# Substitutions in a minibinder against a Fido domain-containing protein

The binder covers a mixed surface of helices and loops on its target, a Fido domain-containing protein. Nonpolar side chains lie among polar ones here, along with several arginines and acidic residues.

Target sequence: MRREVDWRHSPALQRGLAGRDGFRSWCEGPVRRRDPMRAERLLAAYALAREDAADQTLLDFALLARWQREVLAATRAPFRVSDAWAKAGRERYGLTPHTRADFDSCLNETTDPDIPLSARAARAYLDVAFFHPFADGNARAALLILVYVLAREDIVLPEVGPLQTTRYADDPAGAADLATLIGVLNRRRR

The starting design is an acidic minibinder of 65 residues: MITFEEFKELLREVVEQTGSFEFLEFLADIFENGPDDEDEYIGLLDDTDDEMTAESIRAFIEELR

Here is the predicted structure of the unmutated complex.
């Protein structure tokens, strides 16, 4: 998938630091001001994700799809059935017989104790962003899986706005920067 | 909501830990050109200190070099 990134230097995270829920605040603030319906749907999806984190529910595509149905207000959220495109057609997110299995494999890494938690969260975000598993709402899904991975370990970030970075899979410095940013946000008191 | 001064503190720490300006240069590009997917940057673009611009981020990069 991506070039090997040296995650050994990813920061350690501290549990229970936030008195403020950054994802909820982001939804209630800027998302709601722009689109009240999107905010309501995101908050509903987030409530499910927080329940699933408390229950330690296995993270697989079915779980992502459950949240995505709320995000999109849809009865189904299947894995996309065609190529996806970005940057006015300059970037193609292909679909081969292996794409789904490759994505499922990436999701398994989110609970691997040999990978630092900040790195697991960053990789989950980037994998959703770069695989584009859904027909719509992939950026929202990417942020949801990131906060879910942290929430399973009782970590809630006080800010999520700065996390909205989409880097290409072949940019190891950018991927490492995201893990560092998670650590920086984790240490802030707001 | 984050102030530009708070954002600069965050960015300085990222640069110090990574030794790289790539994240900051990417952010400056997003502020200048907009994101590929508008969903990705809600909050940074809509609800940030008006001093946070591509120009001010690039000036900050030069300050850190």
């Amino acid at each position: 998938m991506r070039r090997e990134v040296d995650w050994r230097h990813s920061p350690a995270l501290q549990r229970g630091l936030a008195g403020r829920d950054g994802f909820r605040s982001w939804c209630e603030g800027p998302v709601r001001r722009r689109d009240p319906m999107r905010a309501e749907r995101l908050l509903a999806a987030y409530a499910l994700a927080r329940e699933d984190a408390a229950d330690q529910t296995l993270l697989d595509f079915a779980l992502l799809a459950r949240w995505q149905r709320e995000v999109l207000a849809a009865t189904r959220a299947p894995f996309r059935v065609s190529d996806a495109w970005a940057k006015a057609g300059r970037e193609r997110y292909g679909l081969t017989p292996h794409t789904r299995a490759d994505f499922d494999s990436c999701l398994n890494e989110t609970t691997d104790p040999d990978i630092p938690l900040s790195a697991r969260a960053a990789r989950a975000y980037l994998d959703v962003a770069f695989f584009h598993p859904f027909a719509d709402g992939n950026a929202r899904a990417a942020l949801l899986i990131l906060v879910y991975v942290l929430a399973r370990e009782d970590i809630v970030l006080p800010e999520v706005g700065p996390l909205q970075t989409t880097r290409y899979a072949d940019d190891p410095a950018g991927a490492a920067d995201l893990a560092t940013l998670i650590g920086v946000l984790n240490r802030r008191r707001r | 909501m984050i102030t530009f001064e708070e954002f600069k503190e965050l960015l300085r720490e990222v640069v110090e830990q990574t030794g790289s300006f790539e994240f900051l240069e990417f952010l400056a590009d997003i502020f200048e050109n907009g994101p590929d997917d508008e969903d990705e940057y809600i909050g940074l673009l809509d609800d940030t200190d008006d001093e946070m611009t591509a120009e001010s981020i690039r000036a900050f990069i030069e300050e850190l070099r």

All structures and changes in binding described here come from computer modelling of the interface, and none is measured. Each round applies one or two substitutions to the template, meaning the best design so far, and is judged against it.

## Round 1: D to E at position 46

This substitution is predicted to be neutral. It lengthens an acidic side chain in a binder loop by one methylene group and preserves the charge. Neither version can be placed reliably on the target, so there are no contacts to compare, and the starting design remains the template.

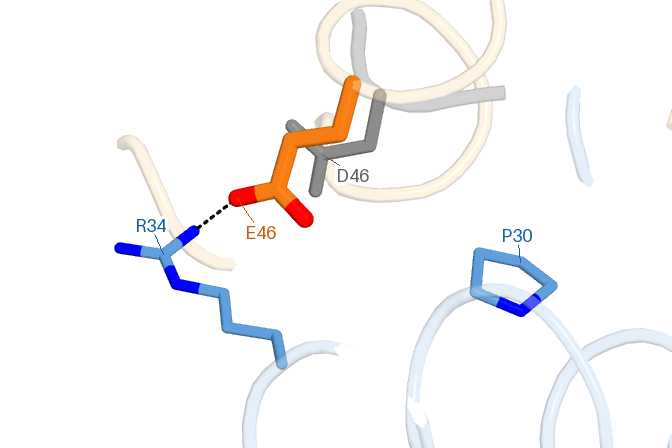
D to E at position 46, with the old side chain in gray, the new one in orange and target residues P30 and R34 in blue. Dashes in these pictures mark polar contacts in a single prediction; the description keeps to bonds found in a majority of the models.

## Round 2: I to Y at position 42

The prediction is neutral, and I42 is retained. Tyrosine offers this loop an aromatic ring and a hydroxyl group in place of a branched aliphatic chain, but the binder still has no well-defined position on the target.

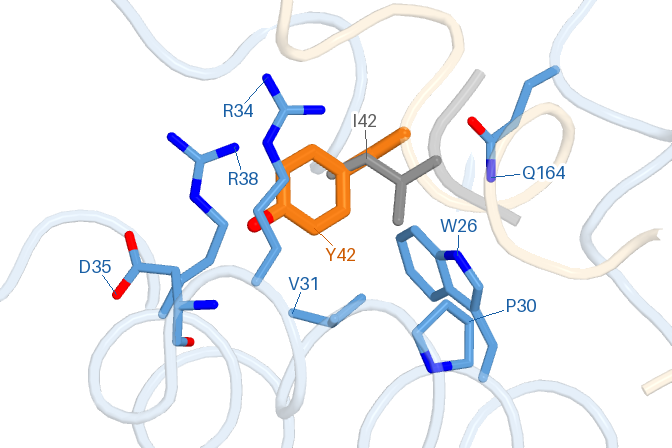
I to Y at position 42, shown with target residues including W26, P30, R34, R38 and Q164.

## Round 3: E to L at position 13

Leucine at this site is predicted to be neutral. Exchanging a negative charge in the binder's first helix for a nonpolar group leaves the binding mode as uncertain as before. The template keeps E13.

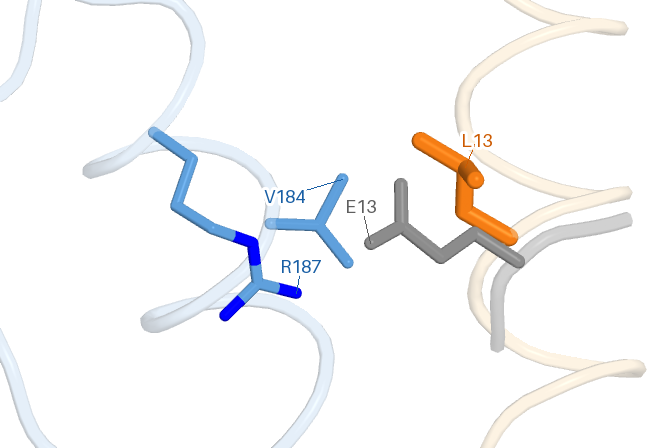
E to L at position 13, with target V184 and R187.

## Round 4: L to F at position 11

This substitution is predicted to be beneficial and enters the template. With L11 the binder has no reliable placement, whereas with F11 it settles on the target, and the ring, projecting from the first helix, rests against target P162 and L181. Both leucine and phenylalanine are hydrophobic, so the gain probably reflects size and shape: a broad ring may span these nonpolar target residues more fully.

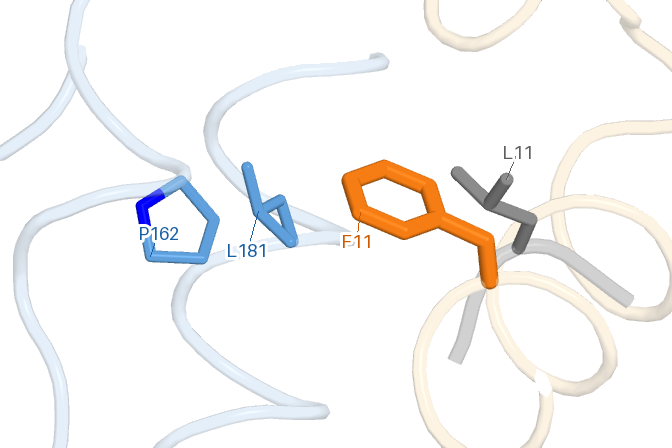
L to F at position 11, with target P162 and L181.

## Round 5: E to Y at position 13

A deleterious effect is predicted, so E13 stays. In the template this glutamate lies against target V184 and forms a salt bridge with target R187. With tyrosine, the complex is no longer well defined. Loss of the charge pair is a plausible cause. The neutral result for leucine in round 3 is compatible with this, since that template has no settled interface to disrupt.

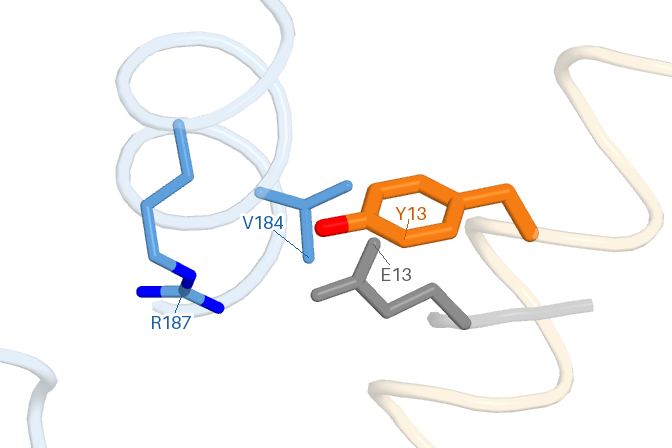
E to Y at position 13, with target V184 and R187.

## Round 6: F to R at position 11

Arginine is predicted to be deleterious here, and the template keeps F11. The ring's contacts with target P162 and L181 give way to an uncertain placement of the whole binder. A flexible, charged side chain is costly to remove from water and probably suits this nonpolar patch poorly.

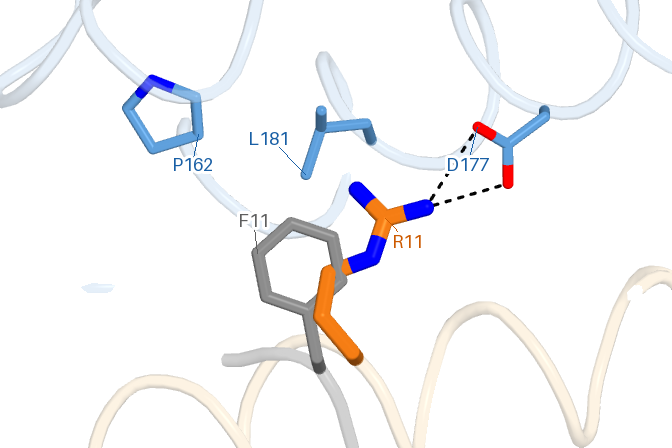
F to R at position 11, with target P162, D177 and L181.

## Round 7: E to R at position 22

The charge reversal is predicted to be neutral. E22, in the binder's second helix, sits near the similarly charged target D171 and D177, whereas R22 forms a salt bridge with D171. Binder F26 also gains contact with target Y168, and binder D39 is no longer close to target D136. These changes look favorable, so the contacts do not explain the lack of benefit. E22 is retained.

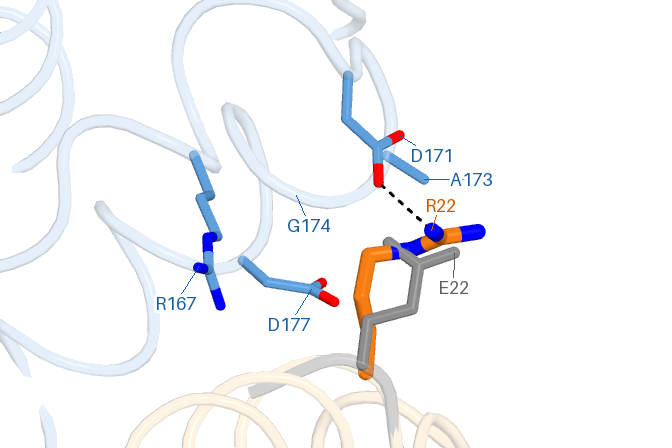
E to R at position 22, with target residues including R167, D171 and D177.

## Round 8: L to V at position 44

Shortening this loop side chain is predicted to be neutral. L44 grazes target G161 and Q164, and V44 makes similarly faint contacts that extend to target P162 and T165. Elsewhere, binder L10 loses its packing against target L181, as does binder F26 against target R167. The rearrangement brings no net advantage, and L44 stays.

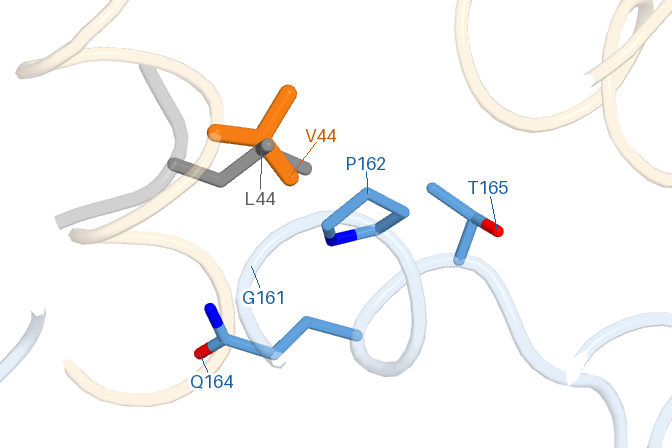
L to V at position 44, with target G161, P162, Q164 and T165.

## Round 9: E to L at position 40

The predicted effect is neutral, leaving the template unchanged. Loop residue E40 lies against target T166, while L40 meets target A139 and hydrogen bonds through its backbone to target Q164. Binder M1, E6 and E9 gain contacts with target P30, R190 and R188, respectively, but the salt bridge from binder E38 to target R34 disappears. The gains and losses may offset each other.

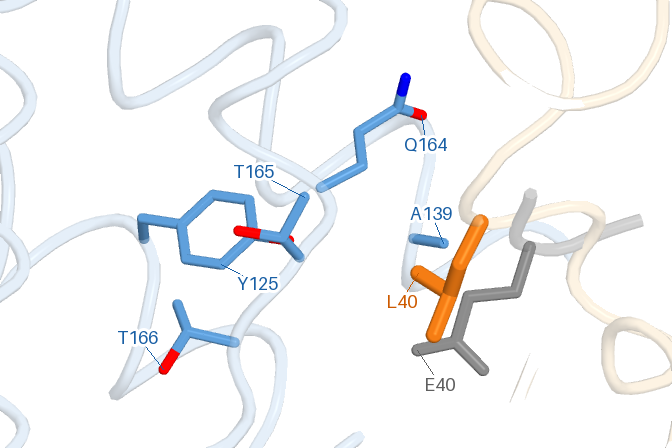
E to L at position 40, with target Y125, A139, Q164, T165 and T166.

## Round 10: E to H at position 22 and Y to H at position 41

Together these substitutions are predicted to be neutral, and neither is kept. H22 removes a negative charge near target D171 and D177 but only brushes them. In the loop, H41 hydrogen bonds to the backbone of target Q164, where Y41 only skims target Q164 and R167. Binder D39 leaves the vicinity of target D136, while binder F23 loses contact with target Y168. As in round 7, relieving the apparent repulsion at position 22 yields no evident gain.

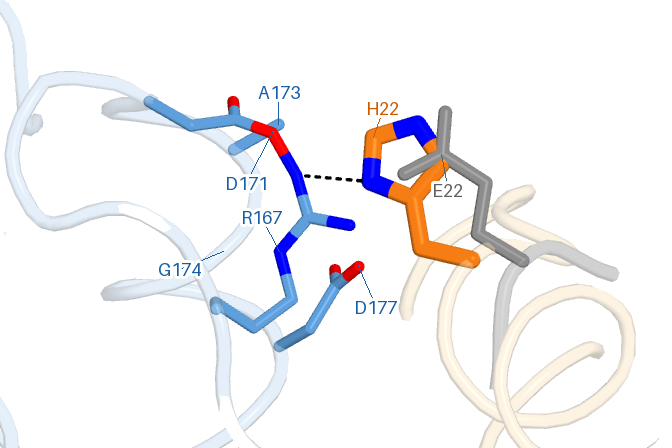
E to H at position 22, with target residues including R167, D171 and D177.

## Round 11: F to L at position 26 and D to T at position 37

This pair is predicted to be neutral. In the second helix, F26 rests on target T165 and R167, and the smaller L26 on T165 and T166. Loop residue D37 has marginal contact with target A86 and K87, and T37 has no persistent partner. Binder F23 gains contact with target L178. An aromatic ring thus appears dispensable at position 26, although the template stays as it is.

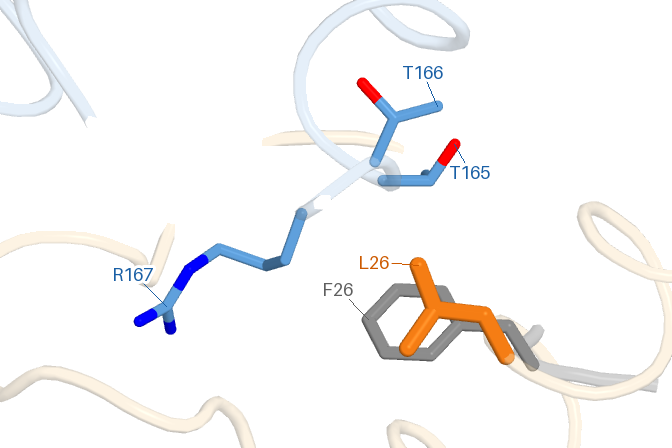
F to L at position 26, with target T165, T166 and R167.

## Round 12: F to Q at position 26 and L to W at position 27

The combination is predicted to be strongly beneficial, and both substitutions join the template. Where F26 simply lies against target T165 and R167, Q26 keeps the T165 contact and adds hydrogen bonds to T165 and the backbone of target T166. L27 makes no lasting contact, but the larger W27 reaches target P162, Q164 and T165.

Elsewhere, binder E6 pairs with target R190, binder F23 meets target L178, and the backbone of binder G43 hydrogen bonds to target Q164. A backbone hydrogen bond from binder I42 to target W26 is lost. The amide plausibly satisfies polar groups on the target loop while the indole covers the adjoining surface, but neither substitution is tested alone, so the credit cannot be divided.

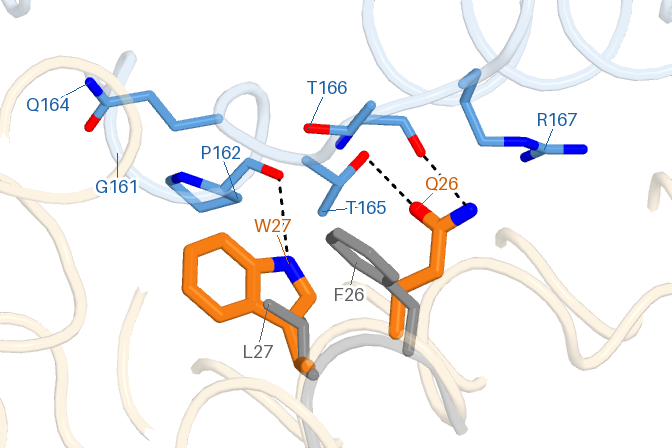
F to Q at position 26 and L to W at position 27, with target G161, P162 and Q164 through R167.

## Round 13: D to W at position 47

Tryptophan in this loop is predicted to be neutral, and D47 remains. The aspartate contacts target P30 and forms a salt bridge with target R33, whereas W47 lies on target G161 and P162. Binder L44 loses its contact with G161, and binder G43 its hydrogen bond to target Q164, while binder I2 and E40 gain contacts with target E159 and R38, respectively. The large ring seems to exchange one set of interactions for another of similar value.

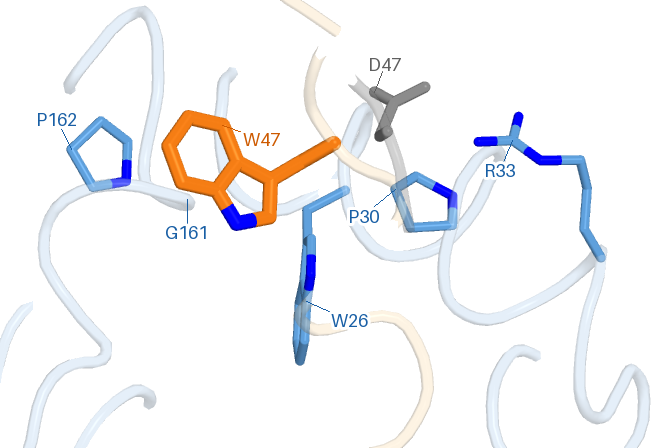
D to W at position 47, with target W26, P30, R33, G161 and P162.

## Round 14: F to N at position 11

This substitution is predicted to be deleterious and is discarded. N11 holds no stable contact with the target, giving up the packing of F11 against target P162 and L181. Binder loop contacts also shift: E40 engages target G137, but D36, G43 and L44 lose interactions with target R90, Q164 and G161, respectively. Asparagine is probably too small and polar to replace the ring.

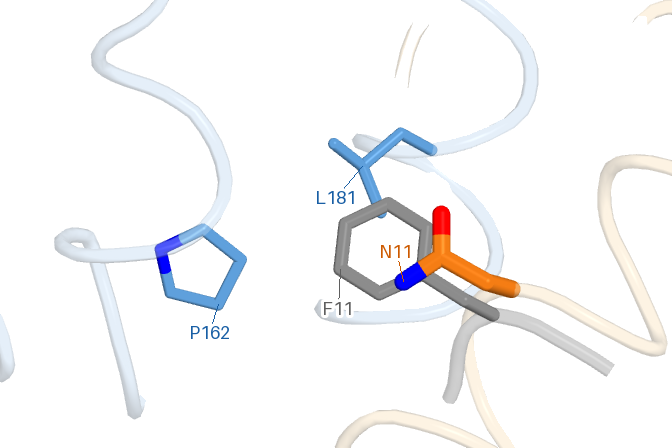
F to N at position 11, with target P162 and L181.

## Round 15: F to M at position 23

A beneficial effect is predicted, and M23 is carried forward. Both side chains project from the second helix onto target D177, L178 and L181, but methionine contacts target Y168 in place of T165 and R167. Binder D29 gains a salt bridge with R167, and binder L10 trades contact with target L181 for R188. The flexible thioether chain may fit this space better than a rigid ring and leave R167 free to pair with D29.

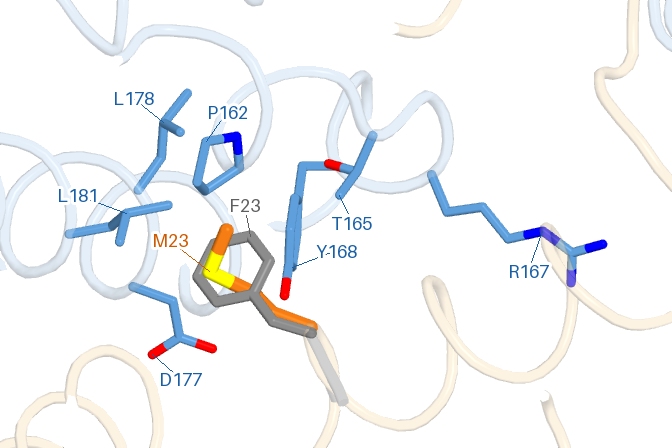
F to M at position 23, with target residues including R167, Y168, D177, L178 and L181.

## Round 16: Q to K at position 17

The outcome is predicted to be neutral, so Q17 stays. Either residue at this site in the first helix lies against target T180. Lysine also brings a positive charge near target R187, while binder E40 gains a hydrogen bond to the backbone of target A139. The preserved packing may matter more here than the group at the side chain's tip.

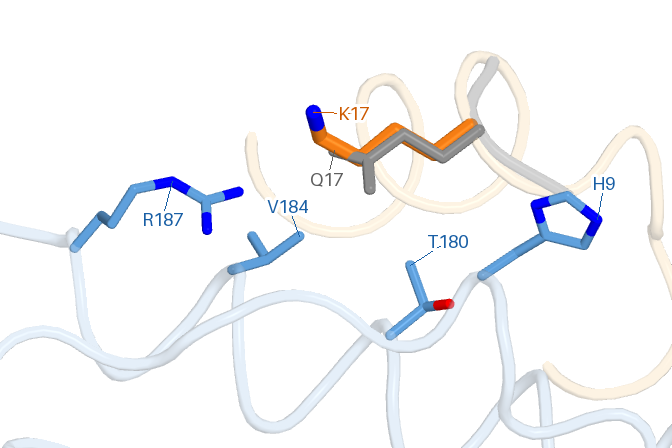
Q to K at position 17, with target H9, T180, V184 and R187.

## Round 17: F to L at position 11 and D to N at position 39

Jointly, these substitutions are predicted to be deleterious, and neither is adopted. L11 fails to sustain the contacts of F11 with target P162 and L181. In the loop, the backbone hydrogen bond from D39 to target R38 gives way to glancing contacts of N39 with target R38, D136 and R140. Binder D29 also loses its salt bridge to target R167. Round 4 points to removal of the ring as the likely cause, although a contribution from N39 cannot be excluded.

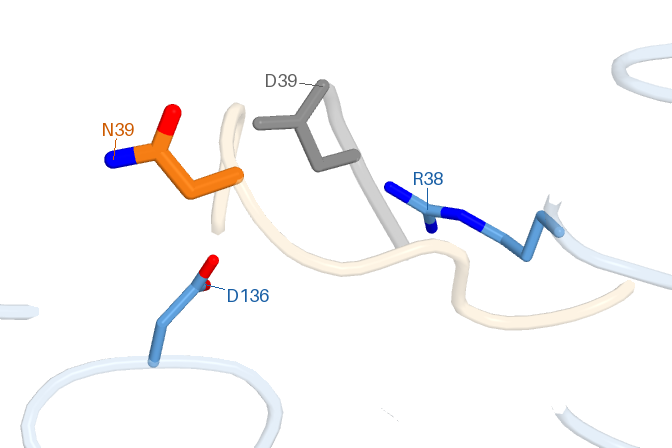
D to N at position 39, with target R38 and D136.

## Round 18: E to S at position 6 and E to V at position 9

Removing these charges from the first helix is predicted to be neutral. E6 only just reaches target R190, whereas S6 hydrogen bonds to target R188. The salt bridge from E9 to R188 is lost, with V9 finding no consistent partner, and binder D29 no longer pairs with target R167. The new hydrogen bond may partly compensate. The template keeps both glutamates.

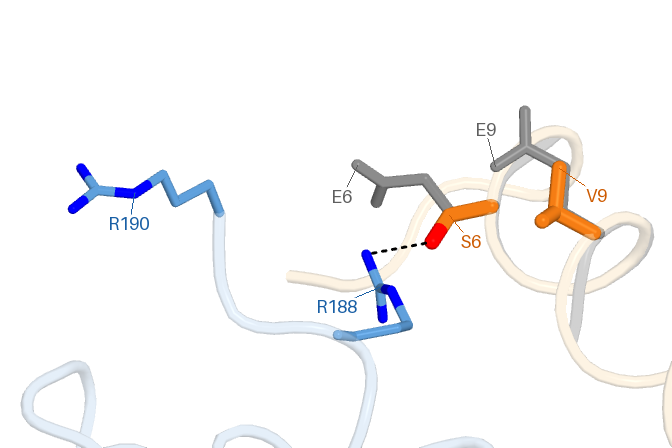
E to S at position 6 and E to V at position 9, with target R188 and R190.

## The design with F11, M23, Q26 and W27

The best design is the template established in round 15. It carries L to F at position 11, F to M at position 23, F to Q at position 26 and L to W at position 27. Its interface is modelled with confidence, and its predicted binding is far better than that of the starting design.

Final sequence: MITFEEFKELFREVVEQTGSFEMLEQWADIFENGPDDEDEYIGLLDDTDDEMTAESIRAFIEELR

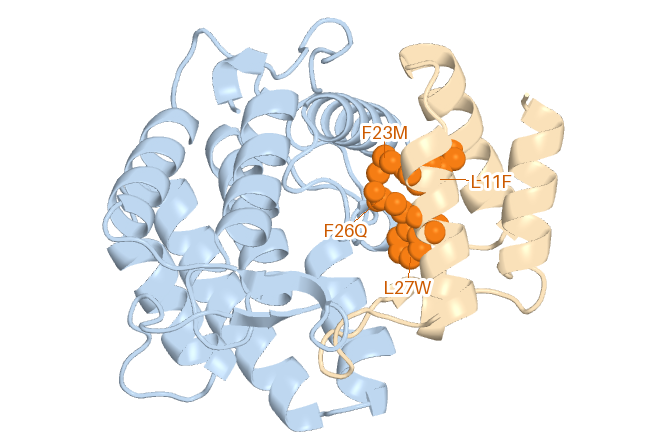
The whole final complex, with the target in pale blue, the binder in pale orange and the side chains that differ from the start as orange spheres.

## What the predictions favor on this target

The predictions favor a hydrophobic center in which both binder helices cover target P162, L178 and L181. Binder position 11 shows the clearest preference, with phenylalanine ranking above leucine, asparagine and arginine. Position 23 favors flexible methionine over phenylalanine, so bulk alone is insufficient. Against the target stretch from P162 to Y168, the favored pairing is a hydrogen-bonding glutamine at position 26 with a broad tryptophan at position 27, supported only as a combination.

Around this center, binder E9, E13, D29, D46 and D47 form modelled salt bridges with target arginines. E13 appears worth preserving, whereas E9 and D47 can be replaced without a predicted penalty in the variants tried. The changes to avoid are a smaller or polar residue at position 11 and tyrosine at position 13. Removing the negative charge at position 22 or adding isolated contacts in the binder's loop offers no predicted advantage in this series.